Designing a nanobody against a clostridial Rrf2 family protein

The nanobody covers a patch of strands and loops, with the end of a helix at one edge, on an Rrf2 family protein from Clostridia. The patch is mostly polar, with several arginines and acidic residues around an exposed isoleucine.

Target sequence: MMITRESDYAIRIIRALKDGELLPLEQICQRELVPKQFAYKILKKLERSGLVSIRRGAGGGCILNRSLADLTLLDIIKAADEEFFLNPCLDSQYHCGYAASFDGCKVHCELARVQRVLEEELKRTSLDRLFNESG

Starting nanobody: QVQLQESGGGLVQPGGSLRLSCAASGFTFSLFAMSWVRQAPGEGREWVSFINAKGNHIGYADSVKGRFTIARDNVKNTLYLLMDSLKSDDTAVYYCAKGPAFREDSEYVYWGQGTQVTVSS

Backbone model:
């Protein structure tokens, strides 16, 4: 599944933060219908990736570190799902027994091409444009 | 590389005012939230204020609300902290930071070198 539940929820969390406001976790979850049991785990991933910062305690919440004008869906997906591949053989850490037997795998090359096209398409639209346009 | 240079600190009497500035370079200033953090002698760093990239959302620590004003100039790539009604408790080194900087252990936050503010009668 290319767009996981974690990626979907991560996109929703970032959308809730689109105005640059510090929002409590409960308000984010309520506005975007993200279950609380998943939201904290996903926020930690987004914080580790440098996309958001979390303030603890009373009056706390979550805020974007940077403008959505410089971010895309691919950025969020990679932050929420550290591996985003069409096939395991595209992961640089994956060892394919058939690749050891062949001088280049044509299926691997074709999937790599398609993976690159997919990633380029996900980069086309800034999140600022995506979340704030009326059309 | 990210560079943040604070200035405007000094010695001031209680009730006085200071304006801190932070010159930023090495990144696209207008795309990032910015913050002020301070460290009193023998203490950990204390978050003071943030301002989002556009400048339309601002937060303050309770200890400085109503006395301090954060501002940014995205044309001059400069962050400001206007400090009024200063108290001895405000004595600290003040740091400019790239990002909201709510925690001193934030790995994605870049810090300036700091400017000393001393409030003493």
């Amino acid at each position: 599944m290319m767009i996981t539940r974690e990626s979907d929820y991560a996109i929703r969390i970032i959308r809730a933060l689109k105005d640059g406001e510090l929002l409590p976790l409960e308000q984010i979850c309520q506005r975007e219908l993200v279950p609380k049991q998943f939201a904290y785990k996903i926020l930690k991933k987004l914080e580790r990736s440098g996309l958001v910062s979390i303030r603890r305690g009373a009056g706390g919440g979550c805020i974007l570190n940077r403008s959505l004008a410089d971010l895309t869906l691919l950025d969020i997906i990679k932050a929420a799902d550290e591996e985003f591949f069409l096939n395991p053989c595209l992961d640089s850490q994956y060892h394919c027994g058939y690749a050891a037997s062949f001088d280049g795998c044509k299926v691997h090359c074709e999937l790599a091409r398609v993976q690159r096209v997919l990633e380029e398409e996900l980069k086309r639209t800034s999140l600022d444009r995506l979340f704030n346009e009326s059309g | 590389q990210v560079q943040l240079q604070e200035s405007g600190g000094g010695l001031v009497q209680p009730g006085g005012s200071l304006r801190l500035s932070c010159a930023a370079s090495g990144f696209t200033f207008s795309l990032f939230a910015m913050s002020w953090v301070r460290q009193a002698p023998g203490e950990g760093r204390e978050w003071v204020s943030f301002i989002n990239a556009k400048g339309n959302h601002i937060g303050y620590a309770d200890s400085v609300k109503g006395r301090f004003t954060i501002a940014r100039d995205n044309v001059k790539n400069t962050l400001y902290l206007l400090m009024d009604s200063l108290k001895s408790d405000d004595t600290a080194v003040y740091y400019c930071a790239k990002g909201p900087a709510f925690r001193e252990d934030s790995e994605y936050v870049y810090w300036g070198q700091g400017t000393q503010v001393t409030v003493s009668s």

All structures and changes in binding described here are computed, and none is measured. Numbering runs sequentially along each chain and follows no antibody scheme.

At the start, the binder's CDR1 loop makes backbone hydrogen bonds with target Asn65 and Ser67, while CDR2 meets target Asp19 to Glu21 and Ile63. CDR3 lies across the strands and reaches the helix, and framework Trp47 rests on target Arg55. Each step edits the best design so far and is compared with it. Only improvements are carried forward.

The first edit is L31Y, in CDR1. Binder Leu31 rests against target Ser67 and Asp70, and its backbone bonds to that of Ser67. Computed binding goes down. The variant has no reliable bound structure, so it is only a guess that the ring is too bulky.

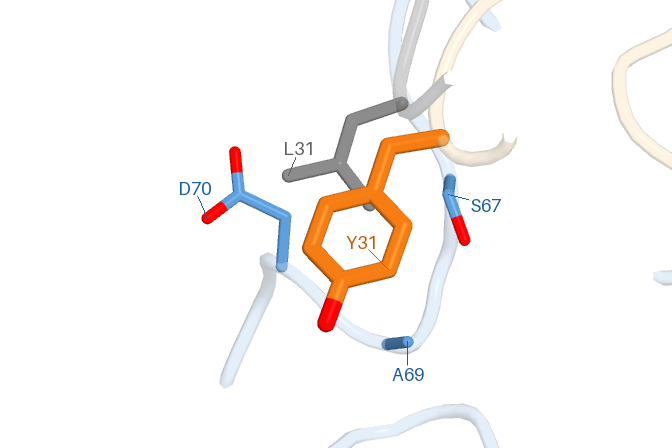
L31Y beside target Ser67 and Asp70, with the old side chain gray, the new one orange and target residues blue. Each close-up shows one of several predicted models, with close polar atoms joined by dashes; the discussion ignores those that don't recur across predictions.

L31K puts a positive charge in place of the same leucine, beside target Asp70. This is predicted to weaken binding. The complex cannot be modelled with confidence, so nothing shows the salt bridge one might expect.

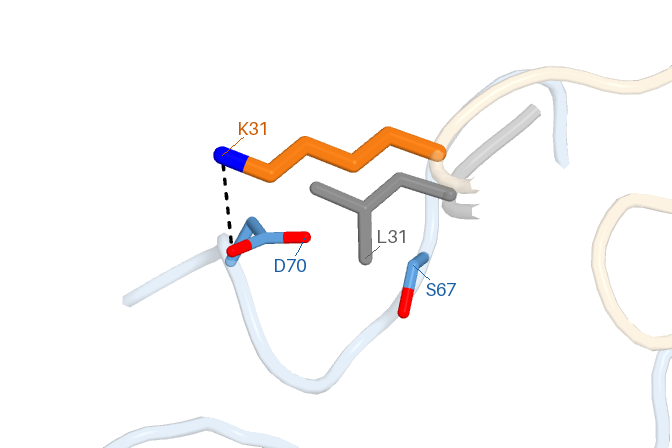
L31K beside target Ser67 and Asp70.

The next step is K54N/Y108D. Binder Lys54 has no lasting contact, whereas Tyr108 lies along target Arg48, Ser49 and Gly50 and hydrogen-bonds to the Arg48 backbone. Computed binding goes down. With two edits and no dependable structure, neither can be blamed alone.

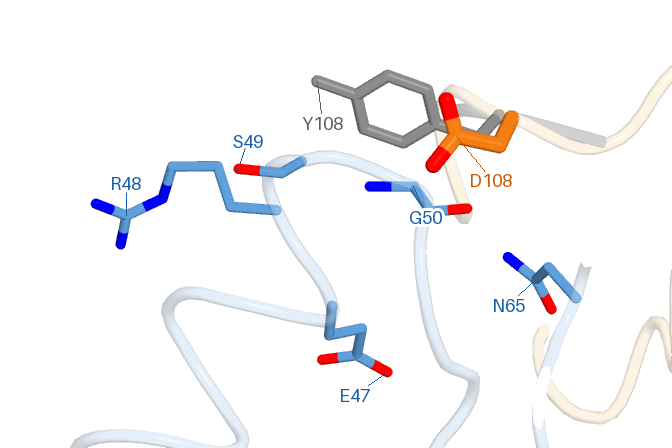
Y108D near target Glu47, Arg48, Ser49 and Gly50.

A33L enlarges a CDR1 residue whose only contact is a backbone hydrogen bond with target Asn65. The edit is predicted to strengthen binding and is carried forward. Leu33 keeps that bond and reaches target Ile63, probably helping to shield this nonpolar side chain from water.

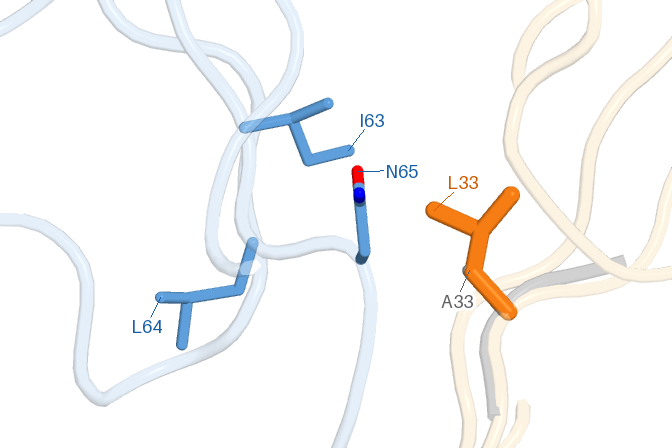
A33L beside target Ile63, Leu64 and Asn65.

F102E/R103Y changes two neighbors in CDR3. Phe102 covers target Ser53, Arg55 and Ile63, while Arg103 forms a salt bridge with target Glu47 but sits near the like charge of Arg56. Computed binding goes down sharply, and no convincing pose emerges. Burying a charge in place of the ring could be costly, although the step does not separate the edits.

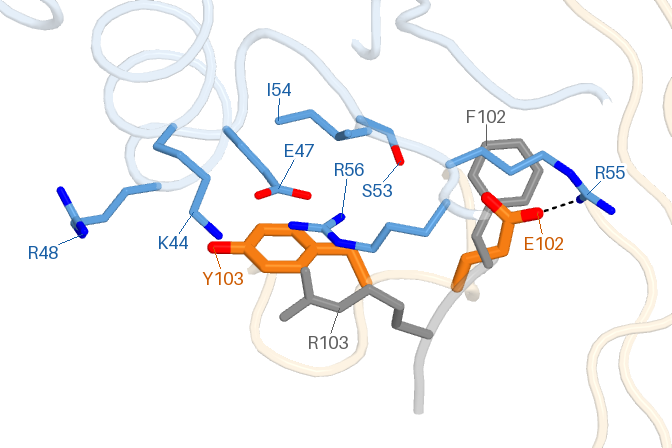
F102E/R103Y near target Glu47, Ser53, Arg55 and Arg56.

In L33G/H57Y, the binder's Leu33, which touches target Ile63, changes along with His57, which hydrogen-bonds to the target's Asp19 backbone and leans on Gly20 and Glu21. The pair is predicted to weaken binding greatly. The new contacts are uncertain, but glycine has no side chain to cover Ile63 and may loosen CDR1.

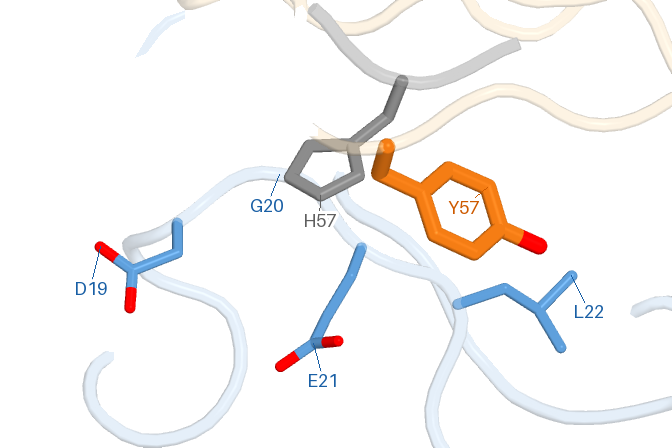
H57Y near target Asp19, Gly20, Glu21 and Leu22.

Y108G removes the binder ring that lies along target Arg48 to Gly50. Computed binding stays about the same, and the edit is not kept. Gly108 makes no lasting contact, which suggests that the tyrosine adds little overall despite its hydrogen bond.

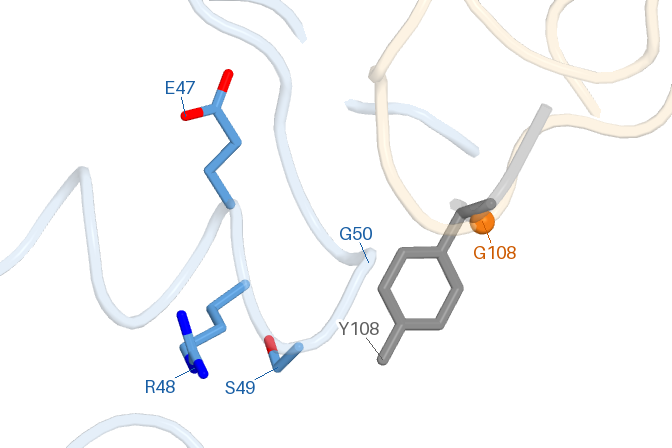
Y108G beside target Arg48, Ser49 and Gly50.

L33W places tryptophan where the binder's leucine meets target Ile63. Computed binding goes down steeply, leaving no trustworthy structure. The space probably has a size limit, with leucine filling it better than alanine and tryptophan overfilling it.

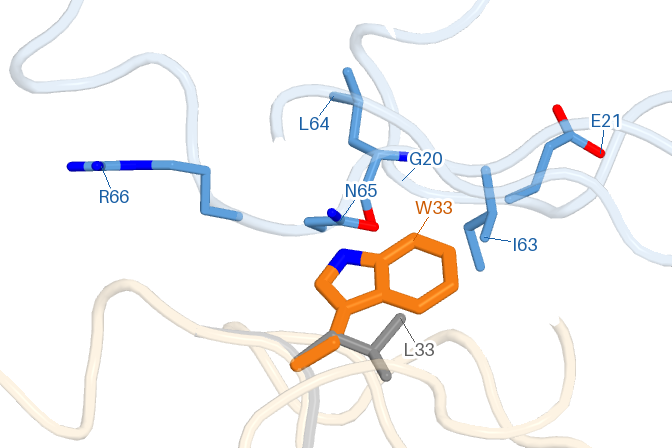
L33W laid onto the earlier design's pose, near target Gly20, Ile63 and Asn65.

P100H replaces the CDR3 proline that sits against target Ser53 and Asn65. It is predicted to weaken binding severely. The histidine cannot be placed reliably, and there may be too little room for it against the strand.

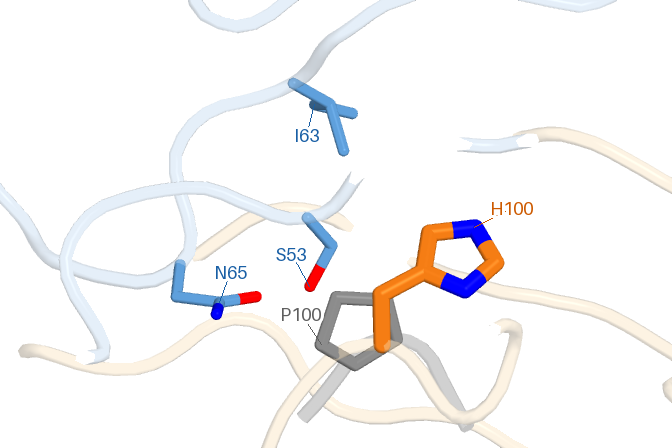
P100H beside target Ser53, Ile63 and Asn65.

F102N exchanges the binder ring over target Ser53, Arg55 and Ile63 for a small amide. Computed binding goes far down, with no clear pose. Asparagine presumably cannot cover the isoleucine and the arginine's hydrocarbon stem as a broad ring does.

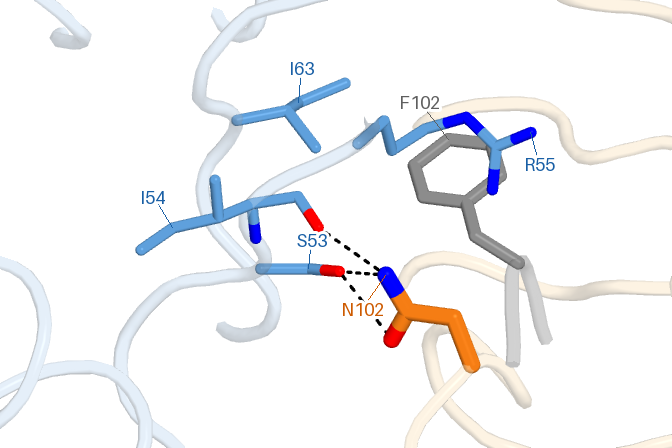
F102N beside target Ser53, Arg55 and Ile63.

H57Y now comes alone, replacing the histidine that bonds to the target's Asp19 backbone. The edit is predicted to weaken binding. Tyr57 touches target Gly20, Glu21, Leu22 and Ile63, binder Asn52 gains a hydrogen bond to the Gly20 backbone, and binder Leu31 meets target Asp70. The Asp19 bond is gone, however, and seems to be worth more than these gains. The larger predicted loss with L33G/H57Y implies that Gly33 does harm of its own.

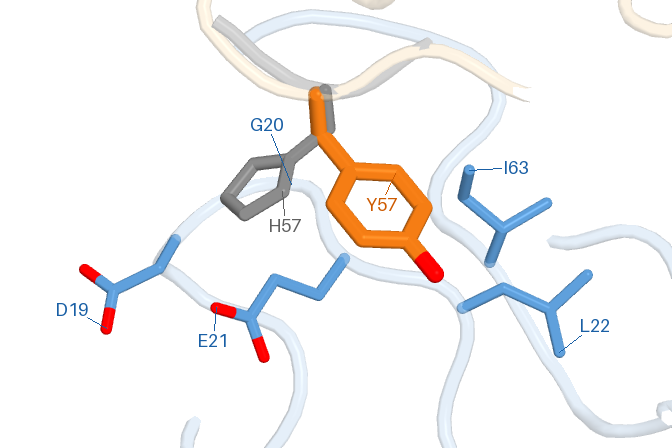
H57Y among target Asp19, Gly20, Glu21, Leu22 and Ile63.

F102I puts a branched, nonpolar side chain in place of the ring on target Ser53, Arg55 and Ile63. Computed binding goes down heavily. No reliable structure results, but hydrophobicity alone appears insufficient here.

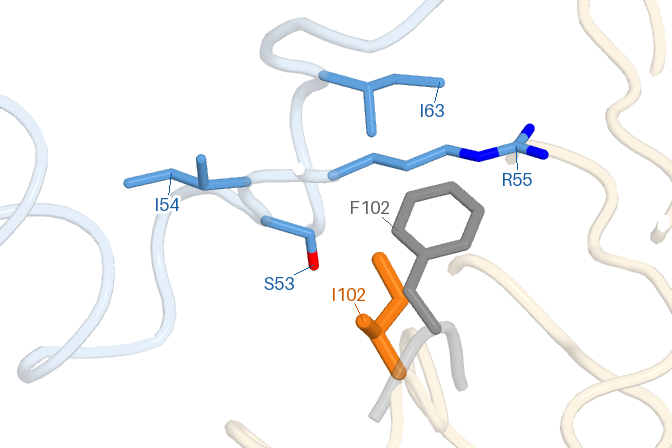
F102I beside target Ser53, Arg55 and Ile63.

With F102Q, a long, flexible amide takes the place of that ring on the target's strands. This is predicted to weaken binding greatly, and the contacts again remain unresolved. Taken together, the replacements suggest a need for phenylalanine's flat aromatic face.

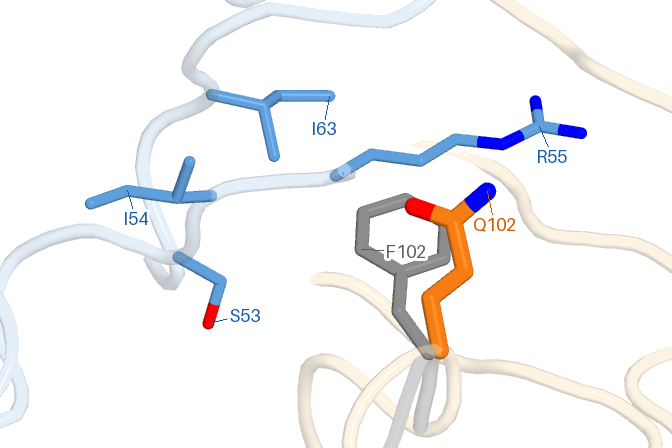
F102Q laid onto the earlier design's pose, beside target Ser53, Arg55 and Ile63.

L31S shortens the binder leucine that rests on target Ser67. Computed binding goes down. Ser31 keeps the backbone bond and adds a hydrogen bond to target Asp70, and binder Ala53 now touches Ser67. Residue 31 itself no longer packs there, and an exposed hydrogen bond, competing with water, may not repay that loss.

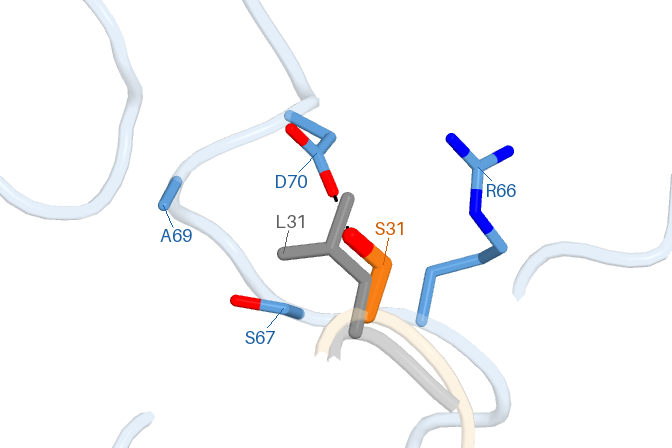
L31S beside target Ser67 and Asp70.

R103H/Y108A alters the binder arginine that pairs with target Glu47 near Arg56, together with the tyrosine along target Arg48 to Gly50. Computed binding goes up sharply, and this becomes the best design so far. His103 lies against Arg56 and hydrogen-bonds to its backbone, while Ala108 has no lasting contact. Binder Asp105 gains a salt bridge with Arg56, and binder Leu33 settles against target Asn65. Relief of repulsion between the arginines is a plausible cause. The neutral result of Y108G points toward His103, although neither edit is tested alone.

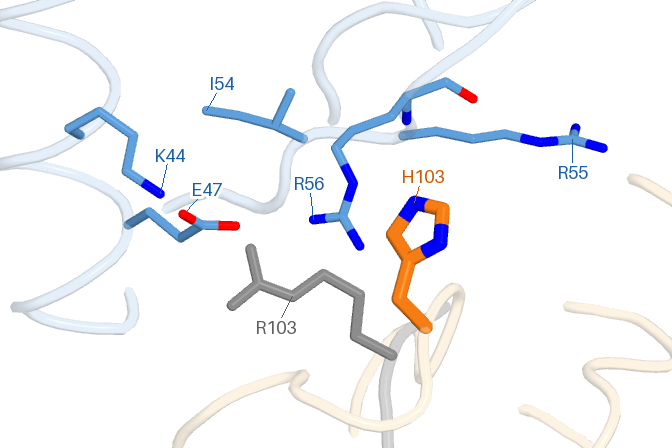
R103H near target Glu47, Arg55 and Arg56.

H103G removes the binder side chain now lying on target Arg56. The edit is predicted to weaken binding by a wide margin, and no dependable pose is found. Histidine therefore seems to offer more than the absence of arginine's charge, though glycine may also make CDR3 too flexible.

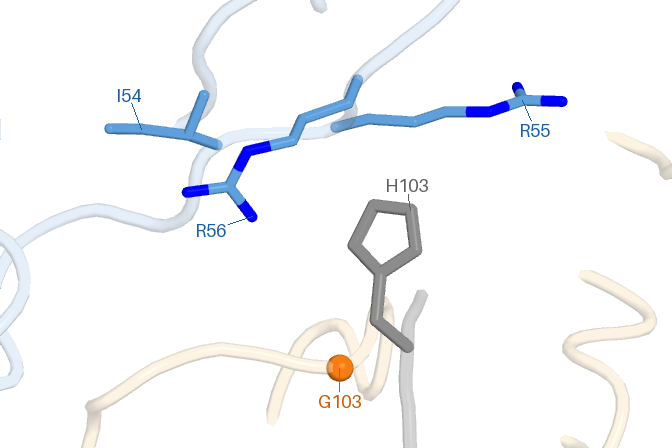
H103G beside target Ile54, Arg55 and Arg56.

L31N/F32W changes binder Leu31, on target Ser67, and binder Phe32, on target Arg66. Predicted binding is essentially unchanged, so the pair is not kept. Asn31 retains both the packing and the backbone bond with Ser67 and hydrogen-bonds to target Asp70, while Trp32 touches target Asn65 and Arg66. The added contacts bring no clear gain, and the edits could offset each other.

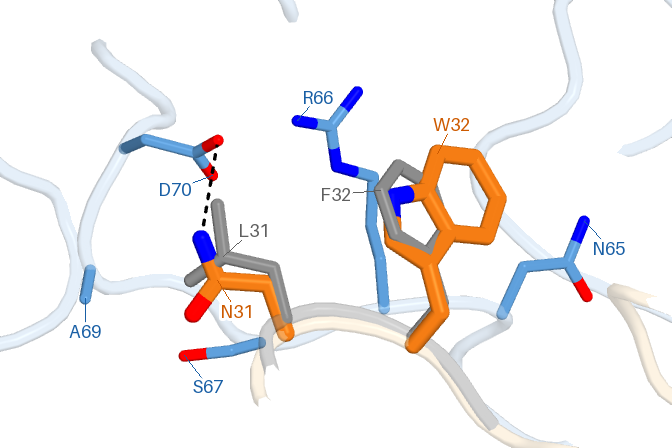
L31N/F32W beside target Asn65, Arg66, Ser67 and Asp70.

P100A trims the binder proline that rests on target Ser53 and Asn65. It is predicted to strengthen binding and is kept. Ala100 only grazes those residues, while binder Glu107 now lies against target Arg48, close to the like charge of Glu47. These contacts do not readily explain the gain, but releasing proline's backbone constraint may let CDR3 settle better.

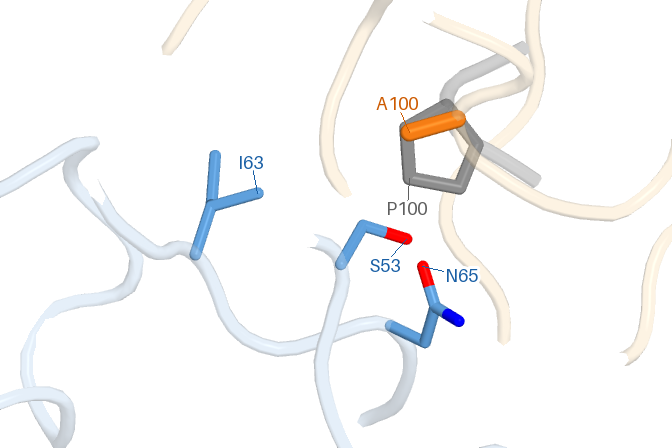
P100A beside target Ser53, Ile63 and Asn65.

The best design overall carries A33L/P100A/R103H/Y108A. Its interface is modelled with confidence, and its predicted binding is far stronger than that of the start.

Final nanobody: QVQLQESGGGLVQPGGSLRLSCAASGFTFSLFLMSWVRQAPGEGREWVSFINAKGNHIGYADSVKGRFTIARDNVKNTLYLLMDSLKSDDTAVYYCAKGAAFHEDSEAVYWGQGTQVTVSS

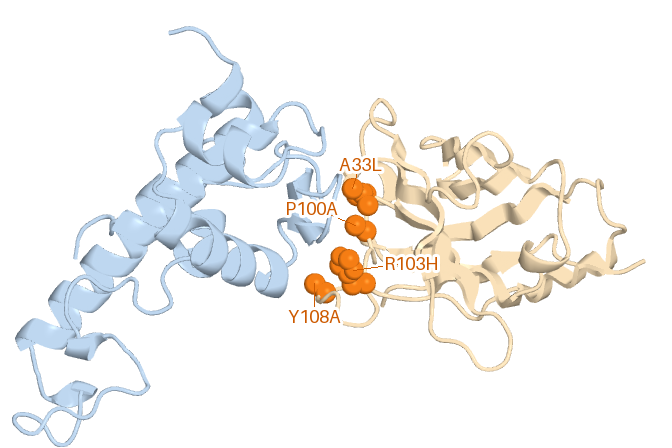
The final complex, with the target pale blue, the binder pale orange and side chains that differ from the start as orange spheres.

Against this target, the predictions favor a binder that covers the strands around target Ile63 with an aromatic Phe102 and a medium-sized, nonpolar Leu33, supported by Phe50 and Trp47. Around that center they favor hydrogen bonds to the target's backbone: His57 to Asp19, His103 to Arg56, and the CDR1 backbone to Asn65 and Ser67. Binder Asp105 supplies an opposite charge for target Arg56.

Among the residues tried in the binder, alanine does best at position 100, nothing improves on leucine at 31, and position 108 needs no large side chain. The predictions argue against bulky rings at 33 or 100, glycine at 33 or 103, tyrosine at 57, and tyrosine, lysine or serine at 31. An arginine facing target Arg56 is probably also best avoided, and every variant lacking the ring at 102 is predicted to bind far more weakly.